The target is the anti-sigma regulatory factor (Ser/Thr protein kinase) from Desulfonatronum.

Target sequence: MRQNNPPGFDRLSLPAEYSSLDTFQEFVQERAESAGLPPSAYLKIVMVQEEVLLNIFKNAYPPERQGLVELACGQQEDGQGFLVRYTDQGRPFDPLSAPPPDVTLDIDDREEGGLGILLMKKMSRSQHYQREGDSNILELVFDP

Starting binder sequence: MNDEERERYRRKYLRILERFEEFIDILERYNDDSDAEEILEMYHELRRDFDEYEEERRRERRRRRRRR

Computed backbone of the complex, before any changes:
């Protein structure tokens, strides 16, 4: 990780629920477009983000507890790429902890969670998870 | 994987494929972009895997009905 919550990036916090998905998607797409990312690049972000957010919505908080997800994003300096950071206060959950699916196996034999990991690793330049205090933090970096 | 888990996984796979398909027209308009080609290659691999999976499910159901 390059820093702990870099200043100057735009941020959005919404409930960790499916009704928040479209707003998060619009938020990141507008910022990626404004940073000059071509459609192929910001579409990668939108596709990966859907998987990341759906996993957080499903796993971070128990059904009786409404928690938040914070999205921060922006173009980093000196060609470091476009950063997208997800923060929640849920139970510890590393979305990168399962191996990617073995695509040589039949679908029934693959691990259920591996497809999201495949997308993250294929479509982003780097992925970093950390647990900091009560926060899960996932950072993804995308090439323009 | 039980039947319920299998159906959830199948729906997740389809959702991802449909999302790719929503973006294919845009990606093809920018076809001189190497990132677009990588995304399209990934889509085609996933679509092929899913089509083979669906065909094998159909074959297994037919075999069970014949009772050989």
């Amino acid at each position: 990780m390059r820093q702990n919550n870099p200043p100057g990036f735009d941020r959005l916090s919404l409930p960790a629920e499916y009704s928040s998905l479209d707003t998060f998607q619009e938020f990141v797409q507008e910022r990626a477009e404004s940073a000059g990312l071509p459609p192929s690049a910001y579409l990668k972000i939108v596709m990966v983000q859907e998987e990341v957010l759906l996993n957080i919505f499903k796993n971070a908080y128990p059904p009786e507890r409404q928690g938040l997800v914070e999205l921060a994003c922006g173009q980093q300096e000196d060609g470091q790429g476009f950063l997208v950071r997800y923060t929640d206060q849920g139970r510890p959950f590393d979305p990168l902890s399962a191996p990617p699916p073995d695509v040589t196996l039949d679908i029934d034999d693959r691990e259920e969670g591996g497809l999201g990991i495949l997308l993250m690793k294929k479509m982003s330049r780097s992925q970093h998870y950390q647990r900091e205090g009560d926060s899960n933090i996932l950072e993804l970096v995308f090439d323009p | 994987m039980n039947d319920e888990e299998r159906e959830r996984y199948r729906r997740k796979y389809l959702r991802i494929l449909e999302r790719f398909e929503e973006f294919i027209d845009i990606l093809e308009r920018y076809n001189d972009d190497s990132d677009a080609e990588e995304i399209l290659e990934m889509y085609h691999e996933l679509r092929r895997d899913f089509d083979e999976y669906e065909e094998e499910r159909r074959r297994e159901r037919r075999r069970r009905r014949r009772r050989r």

All structures and outcomes here are computed predictions, untested by experiment.

## Round 1

Q: The starting binder is our baseline, the best design so far. Its Arg6, in helix 1, forms a salt bridge with target Asp108, and its Asp49, in helix 2, forms one with target Arg110. What is the predicted consequence of Arg6→Met with Asp49→Met?

A: Reduced binding, and the variant cannot be placed reliably on the target. Methionine can sustain neither salt bridge, but this round cannot separate the two mutations. The baseline stays.

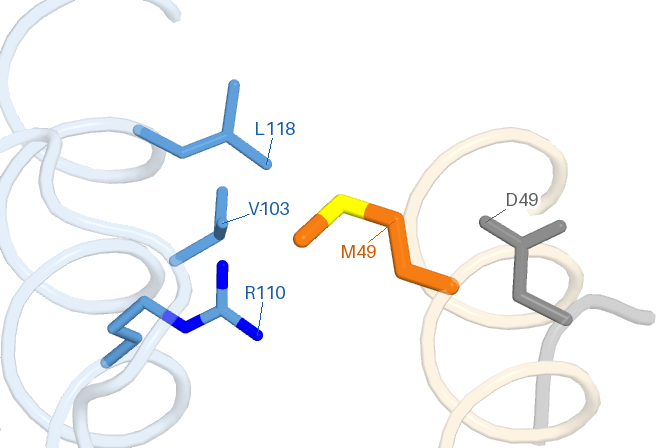
Asp49→Met near target Val103, Arg110 and Leu118, with the old side chain gray, the new one orange and target residues blue. These views use one predicted model apiece and draw its polar contacts as dashes; only those that persist from model to model count as bonds in the text.

## Round 2

Q: Binder Tyr13, in helix 1, rests against target Leu115. What's the likely effect of Tyr13→Val?

A: Likely a loss in binding, so the mutation is dropped. No dependable bound arrangement emerges. Valine may be too short to cover the leucine, and it suits helices relatively poorly.

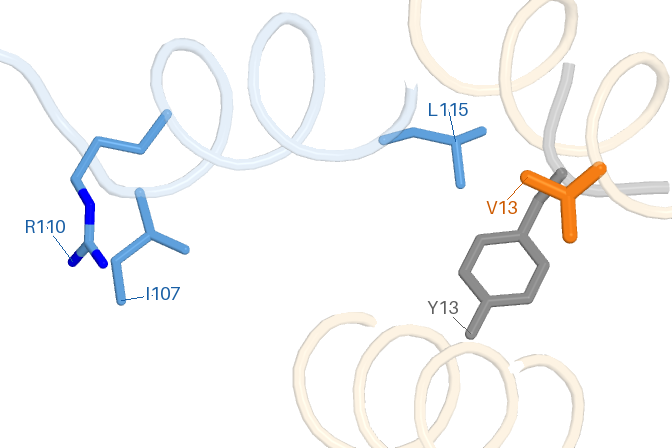
Tyr13→Val with target Ile107, Arg110 and Leu115.

## Round 3

Q: One turn earlier, binder Tyr9 contacts target Ile107 and Glu112. Does Tyr9→Val cost us anything?

A: No cost; predicted binding holds, though without a gain the baseline stays. Valine keeps only the Glu112 contact, while binder Lys12 gains a hydrogen bond to that residue's backbone, perhaps compensating.

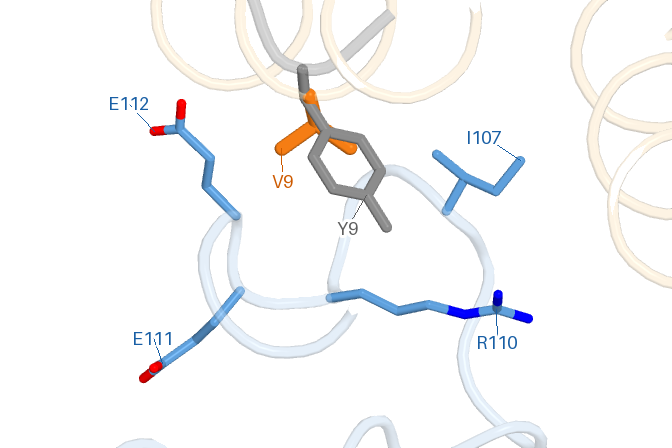
Tyr9→Val with target Ile107, Arg110, Glu111 and Glu112.

## Round 4

Q: Binder Met42, in helix 2, lies against target Leu119, Lys122 and Met123. If I may ask, does Met42→Asp reduce the binder's predicted hold?

A: Yes, the modelled hold is reduced and the binder's placement becomes uncertain. Despite the nearby lysine, this patch is largely oily, and burying a short, charged side chain there is probably costly. Met42 remains.

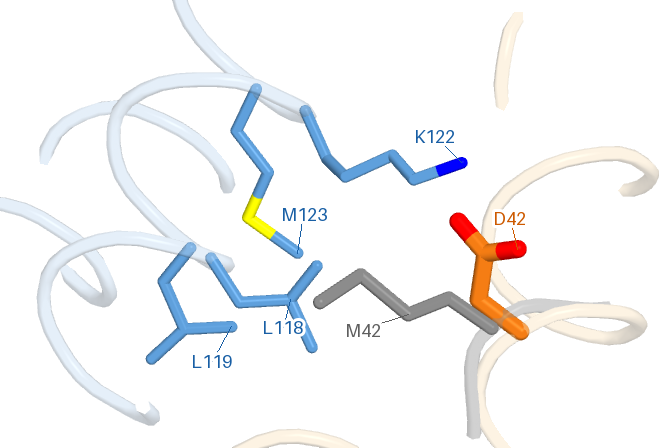
Met42→Asp, laid onto the earlier design's pose, with target Leu118, Leu119, Lys122 and Met123.

## Round 5

Q: Binder Lys12, in helix 1, makes a salt bridge with target Glu51. Is Lys12→Gln worth it?

A: Probably, yes. A gain in binding is predicted, and this becomes the baseline. Glutamine hydrogen-bonds to Glu51 and also touches target Leu115. A neutral amide may suit this boundary between charged and oily surface better than a full charge does.

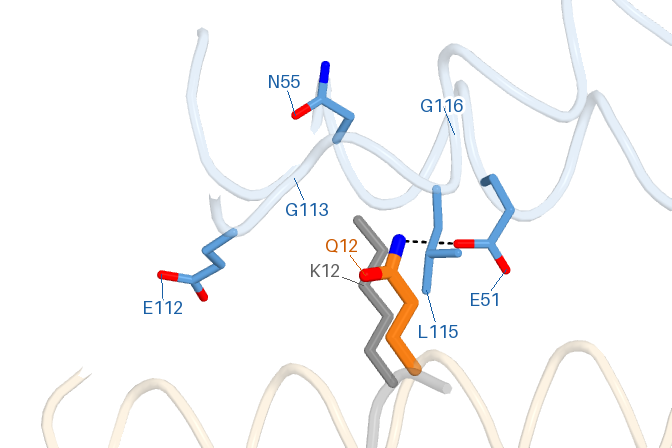
Lys12→Gln with target Glu51, Asn55, Glu112, Gly113, Leu115 and Gly116.

## Round 6

Q: Binder Arg19, in helix 1, leans on target Met47 and pairs with the charge of Glu50. How would you summarise the predicted consequence of Arg19→Tyr?

A: Reduced binding; Arg19 stays. Tyrosine keeps the Met47 contact and hydrogen-bonds to Glu50, but the binder shifts and its Arg15 loses a salt bridge to target Glu51. These neighboring glutamates seem to favor a flexible, positive partner here.

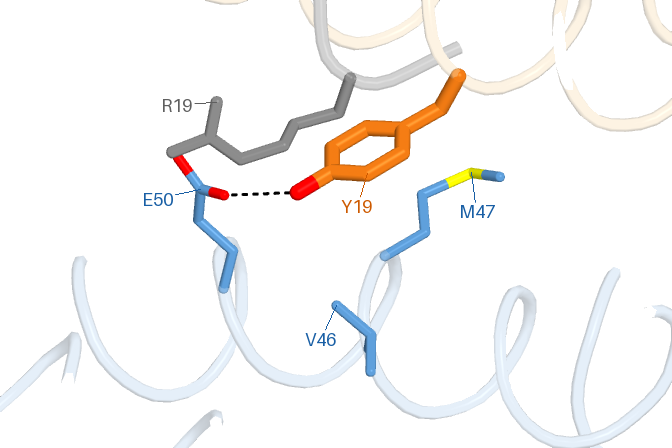
Arg19→Tyr with target Val46, Met47 and Glu50.

## Round 7

Q: Binder Phe23, in helix 1, covers target Leu43, Val46 and Met47, while binder Met42 meets target Lys122 and Met123. What's the likely effect of Phe23→Ser with Met42→Ile?

A: Likely no real change, and neither is kept. Serine only grazes Leu43 and Met47, while isoleucine retains methionine's partners. Binder Phe20 gains contact with target Leu119, which may offset the missing ring, though the individual effects are unknown.

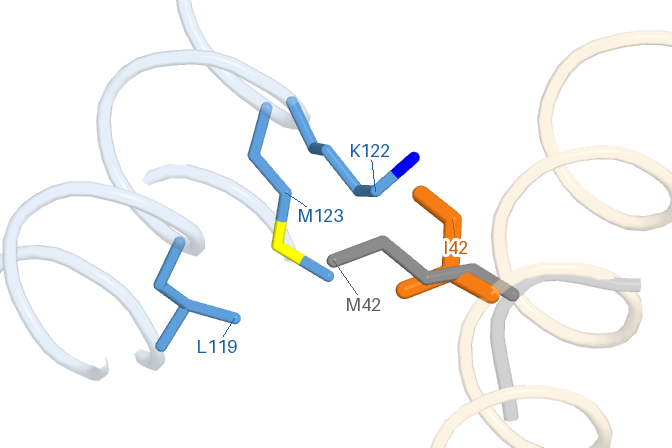
Met42→Ile with target Leu119, Lys122 and Met123.

## Round 8

Q: In helix 2, binder Ile39 touches target Ser40 and Lys44, and binder Glu60 sits near the like charge of target Asp108. Does Ile39→Phe with Glu60→Ala cost us anything?

A: No, it gains predicted binding, and both mutations enter the baseline. Phenylalanine lies against Lys44, alanine makes no lasting target contact, and binder Phe20 picks up target Leu119. The ring may fit the lysine's hydrocarbon stem well, and removing the glutamate may ease repulsion; either or both could matter.

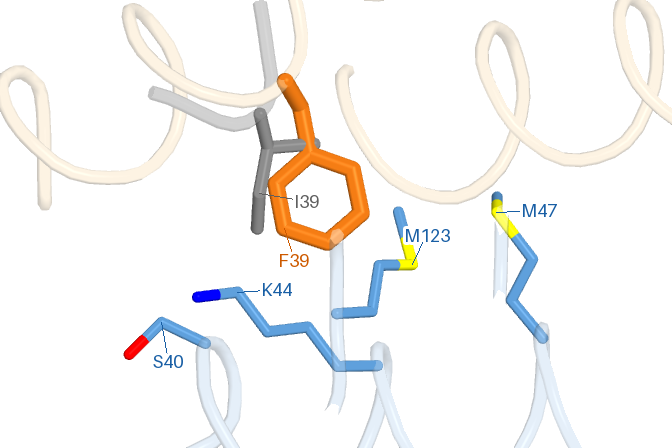
Ile39→Phe with target Ser40, Lys44, Met47 and Met123.

## Round 9

Q: Binder Phe20, in helix 1, nestles among target Met47, Leu119 and Met123. Forgive my asking, but does Phe20→Tyr reduce the predicted hold?

A: Yes, the modelled hold falls sharply, so Phe20 stays. Tyrosine touches the same residues, so its contacts alone don't explain the drop. Plausibly, its hydroxyl is buried among oily side chains without a good hydrogen-bond partner.

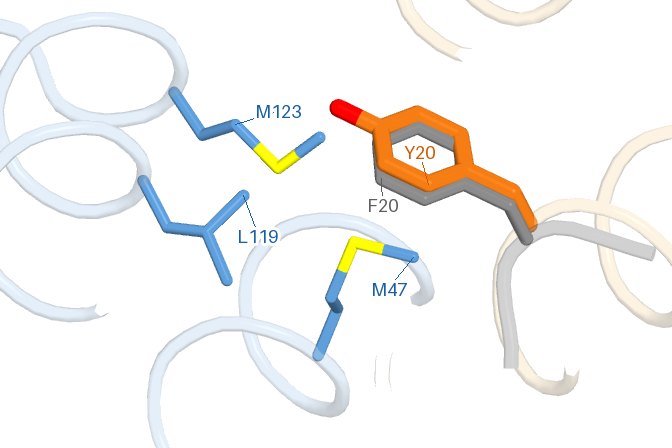
Phe20→Tyr with target Met47, Leu119 and Met123.

## Round 10

Q: Binder Glu5, in helix 1, touches the like-charged target Glu112, and binder Phe20 still occupies its oily patch. Is Glu5→Asn with Phe20→Ile worth it?

A: Probably not; binding is predicted to fall steeply, and both are dropped. Asparagine has no stable target contact, and isoleucine reaches target Met47 but loses Leu119 and Met123. An underfilled patch is a reasonable explanation, although Glu5→Asn may contribute.

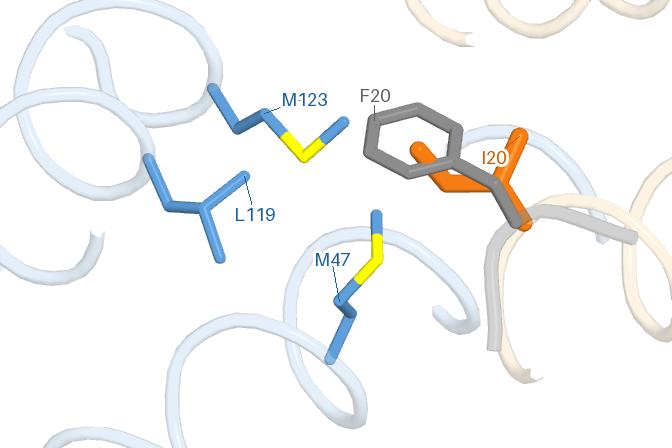
Phe20→Ile with target Met47, Leu119 and Met123.

## Round 11

Q: Binder Leu46, in helix 2, only brushes target Leu118. In brief, what is the predicted consequence of Leu46→Lys?

A: Greatly reduced binding, with no trustworthy placement of the binder. So light a contact hardly explains this. Lysine may bring charge into an oily region or disturb the packing between the binder's own helices. Leu46 remains.

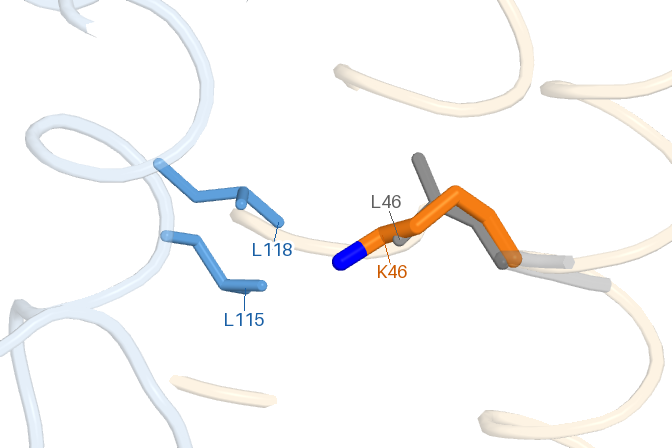
Leu46→Lys, laid onto the earlier design's pose, with target Leu115 and Leu118.

## Round 12

Q: Binder Tyr13 rests on target Leu115, and binder Leu46 skims target Leu118. What's the likely effect of Tyr13→Phe with Leu46→Ala?

A: Likely a large loss in binding, leaving the baseline unchanged. The binder shifts, with phenylalanine now meeting target Pro101, Val103 and Arg110, and alanine making no persistent target contact. Losing either tyrosine's hydroxyl or leucine's bulk could unsettle the arrangement.

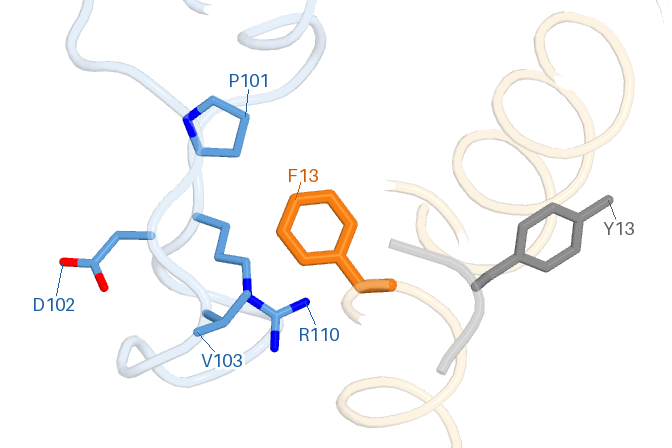
Tyr13→Phe, with the old binder laid onto the new pose, near target Pro101, Asp102, Val103 and Arg110.

## Round 13

Q: Binder Phe39 lies along target Lys44. Does Phe39→Gln cost us anything?

A: Yes, much predicted binding is lost, so Phe39 stays. Glutamine makes only glancing contact with target Lys44 and Met123, and binder Phe20 and Phe23 lose target Leu119 and Val46, respectively. This suggests that nonpolar bulk at position 39 supports the surrounding packing.

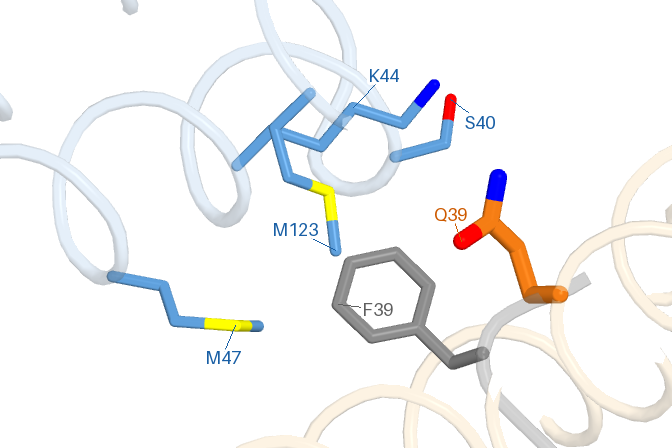
Phe39→Gln with target Ser40, Lys44, Met47 and Met123.

## Round 14

Q: Binder Leu27, late in helix 1, contacts target Pro39, Ser40 and Leu43. Might I ask whether Leu27→Asp reduces the predicted hold?

A: Yes, the modelled hold is much reduced, and no convincing bound arrangement is found. Aspartate probably pays to shed water against this mostly nonpolar surface, with no salt bridge in return. The mutation is dropped.

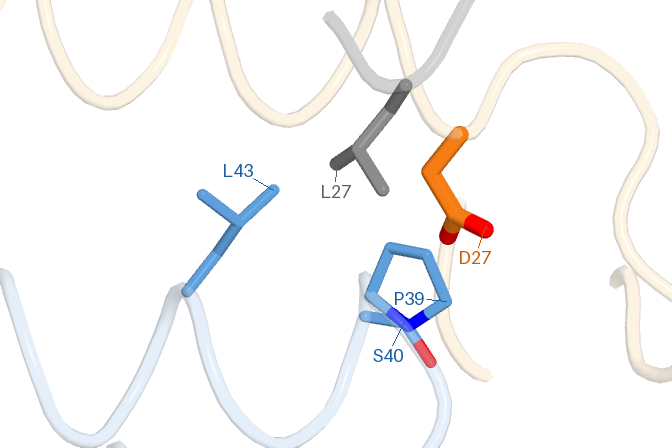
Leu27→Asp with target Pro39, Ser40 and Leu43.

## Round 15

Q: Binder Arg15, in helix 1, forms a salt bridge with target Glu51 and touches Leu54, while binder Phe39 meets target Lys44. Is Arg15→Lys with Phe39→Tyr worth it?

A: Probably not; a large fall in binding is predicted, and neither is kept. The new lysine pairs with target Glu50 instead, and tyrosine hydrogen-bonds to Lys44 and touches Met123. Meanwhile, binder Phe20 loses target Met47 and Leu119. That disrupted packing may outweigh the new bond, whichever mutation causes it.

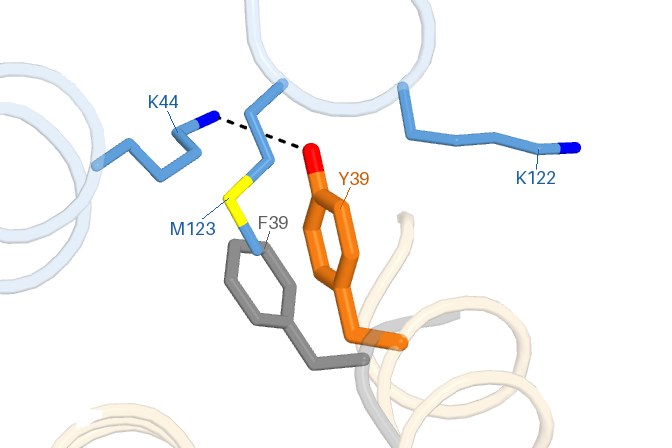
Phe39→Tyr, with the old binder laid onto the new pose, near target Lys44, Lys122 and Met123.

## Round 16

Q: Binder Leu27 still sits against target Pro39, Ser40 and Leu43. How would you sum up the predicted consequence of Leu27→Phe?

A: Reduced binding; leucine stays. The ring keeps Ser40 and Leu43 but misses Pro39, and binder Asp35 loses its hydrogen bond to Ser40. Taken with the aspartate result, this suggests that the site needs the right shape as well as nonpolar character.

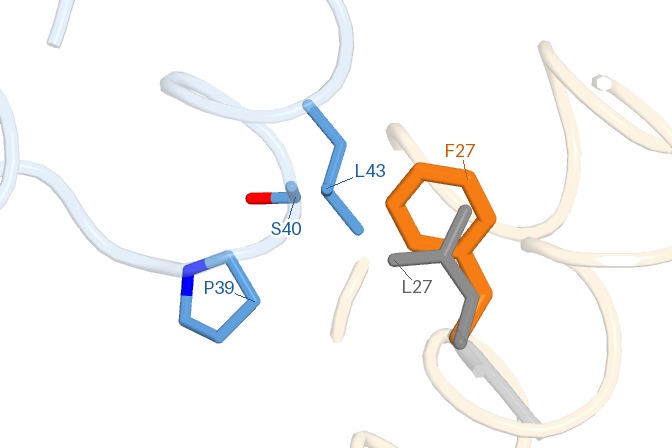
Leu27→Phe with target Pro39, Ser40 and Leu43.

## Round 17

Q: Binder Arg6 touches target Ile107 and makes a salt bridge with Asp108. What's the likely effect of Arg6→Met alone?

A: Likely a gain in binding, and it joins the baseline. Methionine gives up the salt bridge but keeps Ile107, and binder Met1 gains backbone-to-backbone hydrogen bonds with target Ile107 and Arg110. The nonpolar side chain may help the binder's tip settle there. This casts suspicion on Asp49→Met in round 1, although the baseline has since changed.

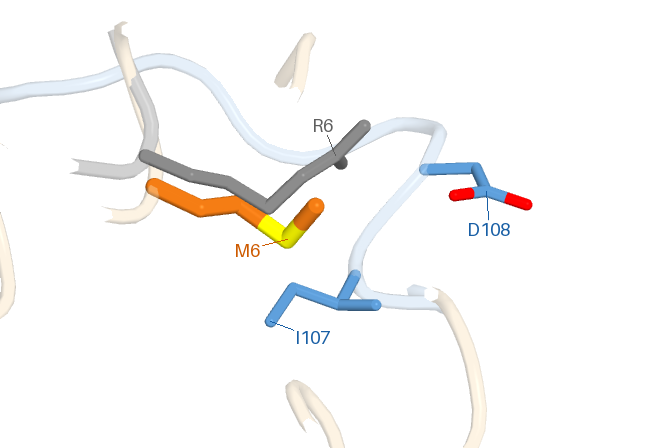
Arg6→Met with target Ile107 and Asp108.

## Round 18

Q: Binder Glu56, in helix 2, touches target Ile107 and forms a salt bridge with Arg110. Does Glu56→Gln cost us anything?

A: No cost; predicted binding holds, and the baseline stays. Glutamine still touches Ile107 and hydrogen-bonds to the backbone of target Val103 and Ile107, which may make up for the lost salt bridge.

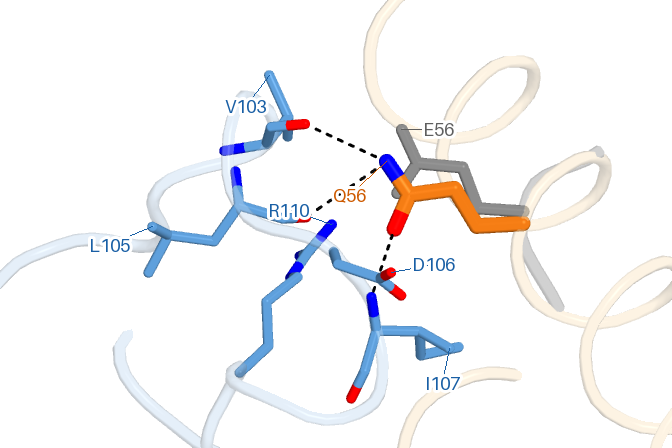
Glu56→Gln with target Val103, Leu105, Asp106, Ile107 and Arg110.

## What the predictions favor

The best design comes from round 17 and carries Arg6→Met, Lys12→Gln, Ile39→Phe and Glu60→Ala. Its interface is confidently modelled, and its predicted binding is far better than the starting binder's.

Final binder sequence: MNDEEMERYRRQYLRILERFEEFIDILERYNDDSDAEEFLEMYHELRRDFDEYEEERRRARRRRRRRR

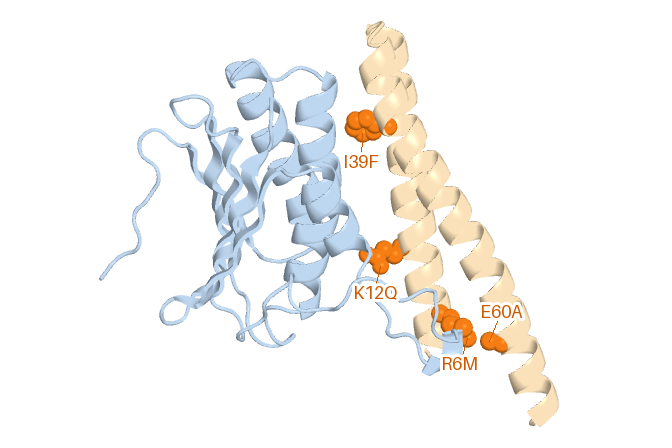
The final complex, with the target pale blue, the binder pale orange and side chains that differ from the start as orange spheres.

The predictions favor a well-fitted nonpolar center: binder Phe20 against target Met47, Leu119 and Met123, binder Leu27 against target Pro39, Ser40 and Leu43, and binder Phe39 along target Lys44. The binder also does best keeping Tyr13, Leu46 and a nonpolar residue at 42. Its Tyr9 and Phe23 appear more forgiving, though Phe23 changes only in a pair.

Around that center, target Glu50 and Glu51 are best served by binder Arg19, Arg15 and neutral Gln12, and target Ile107 by binder Met6. Not every salt bridge needs preserving: predicted binding improves without those at binder positions 6 and 12. The changes to avoid are aspartate at binder positions 27 or 42, lysine at 46, valine at 13, glutamine at 39, tyrosine at 19 or 20, and a bulky ring at 27.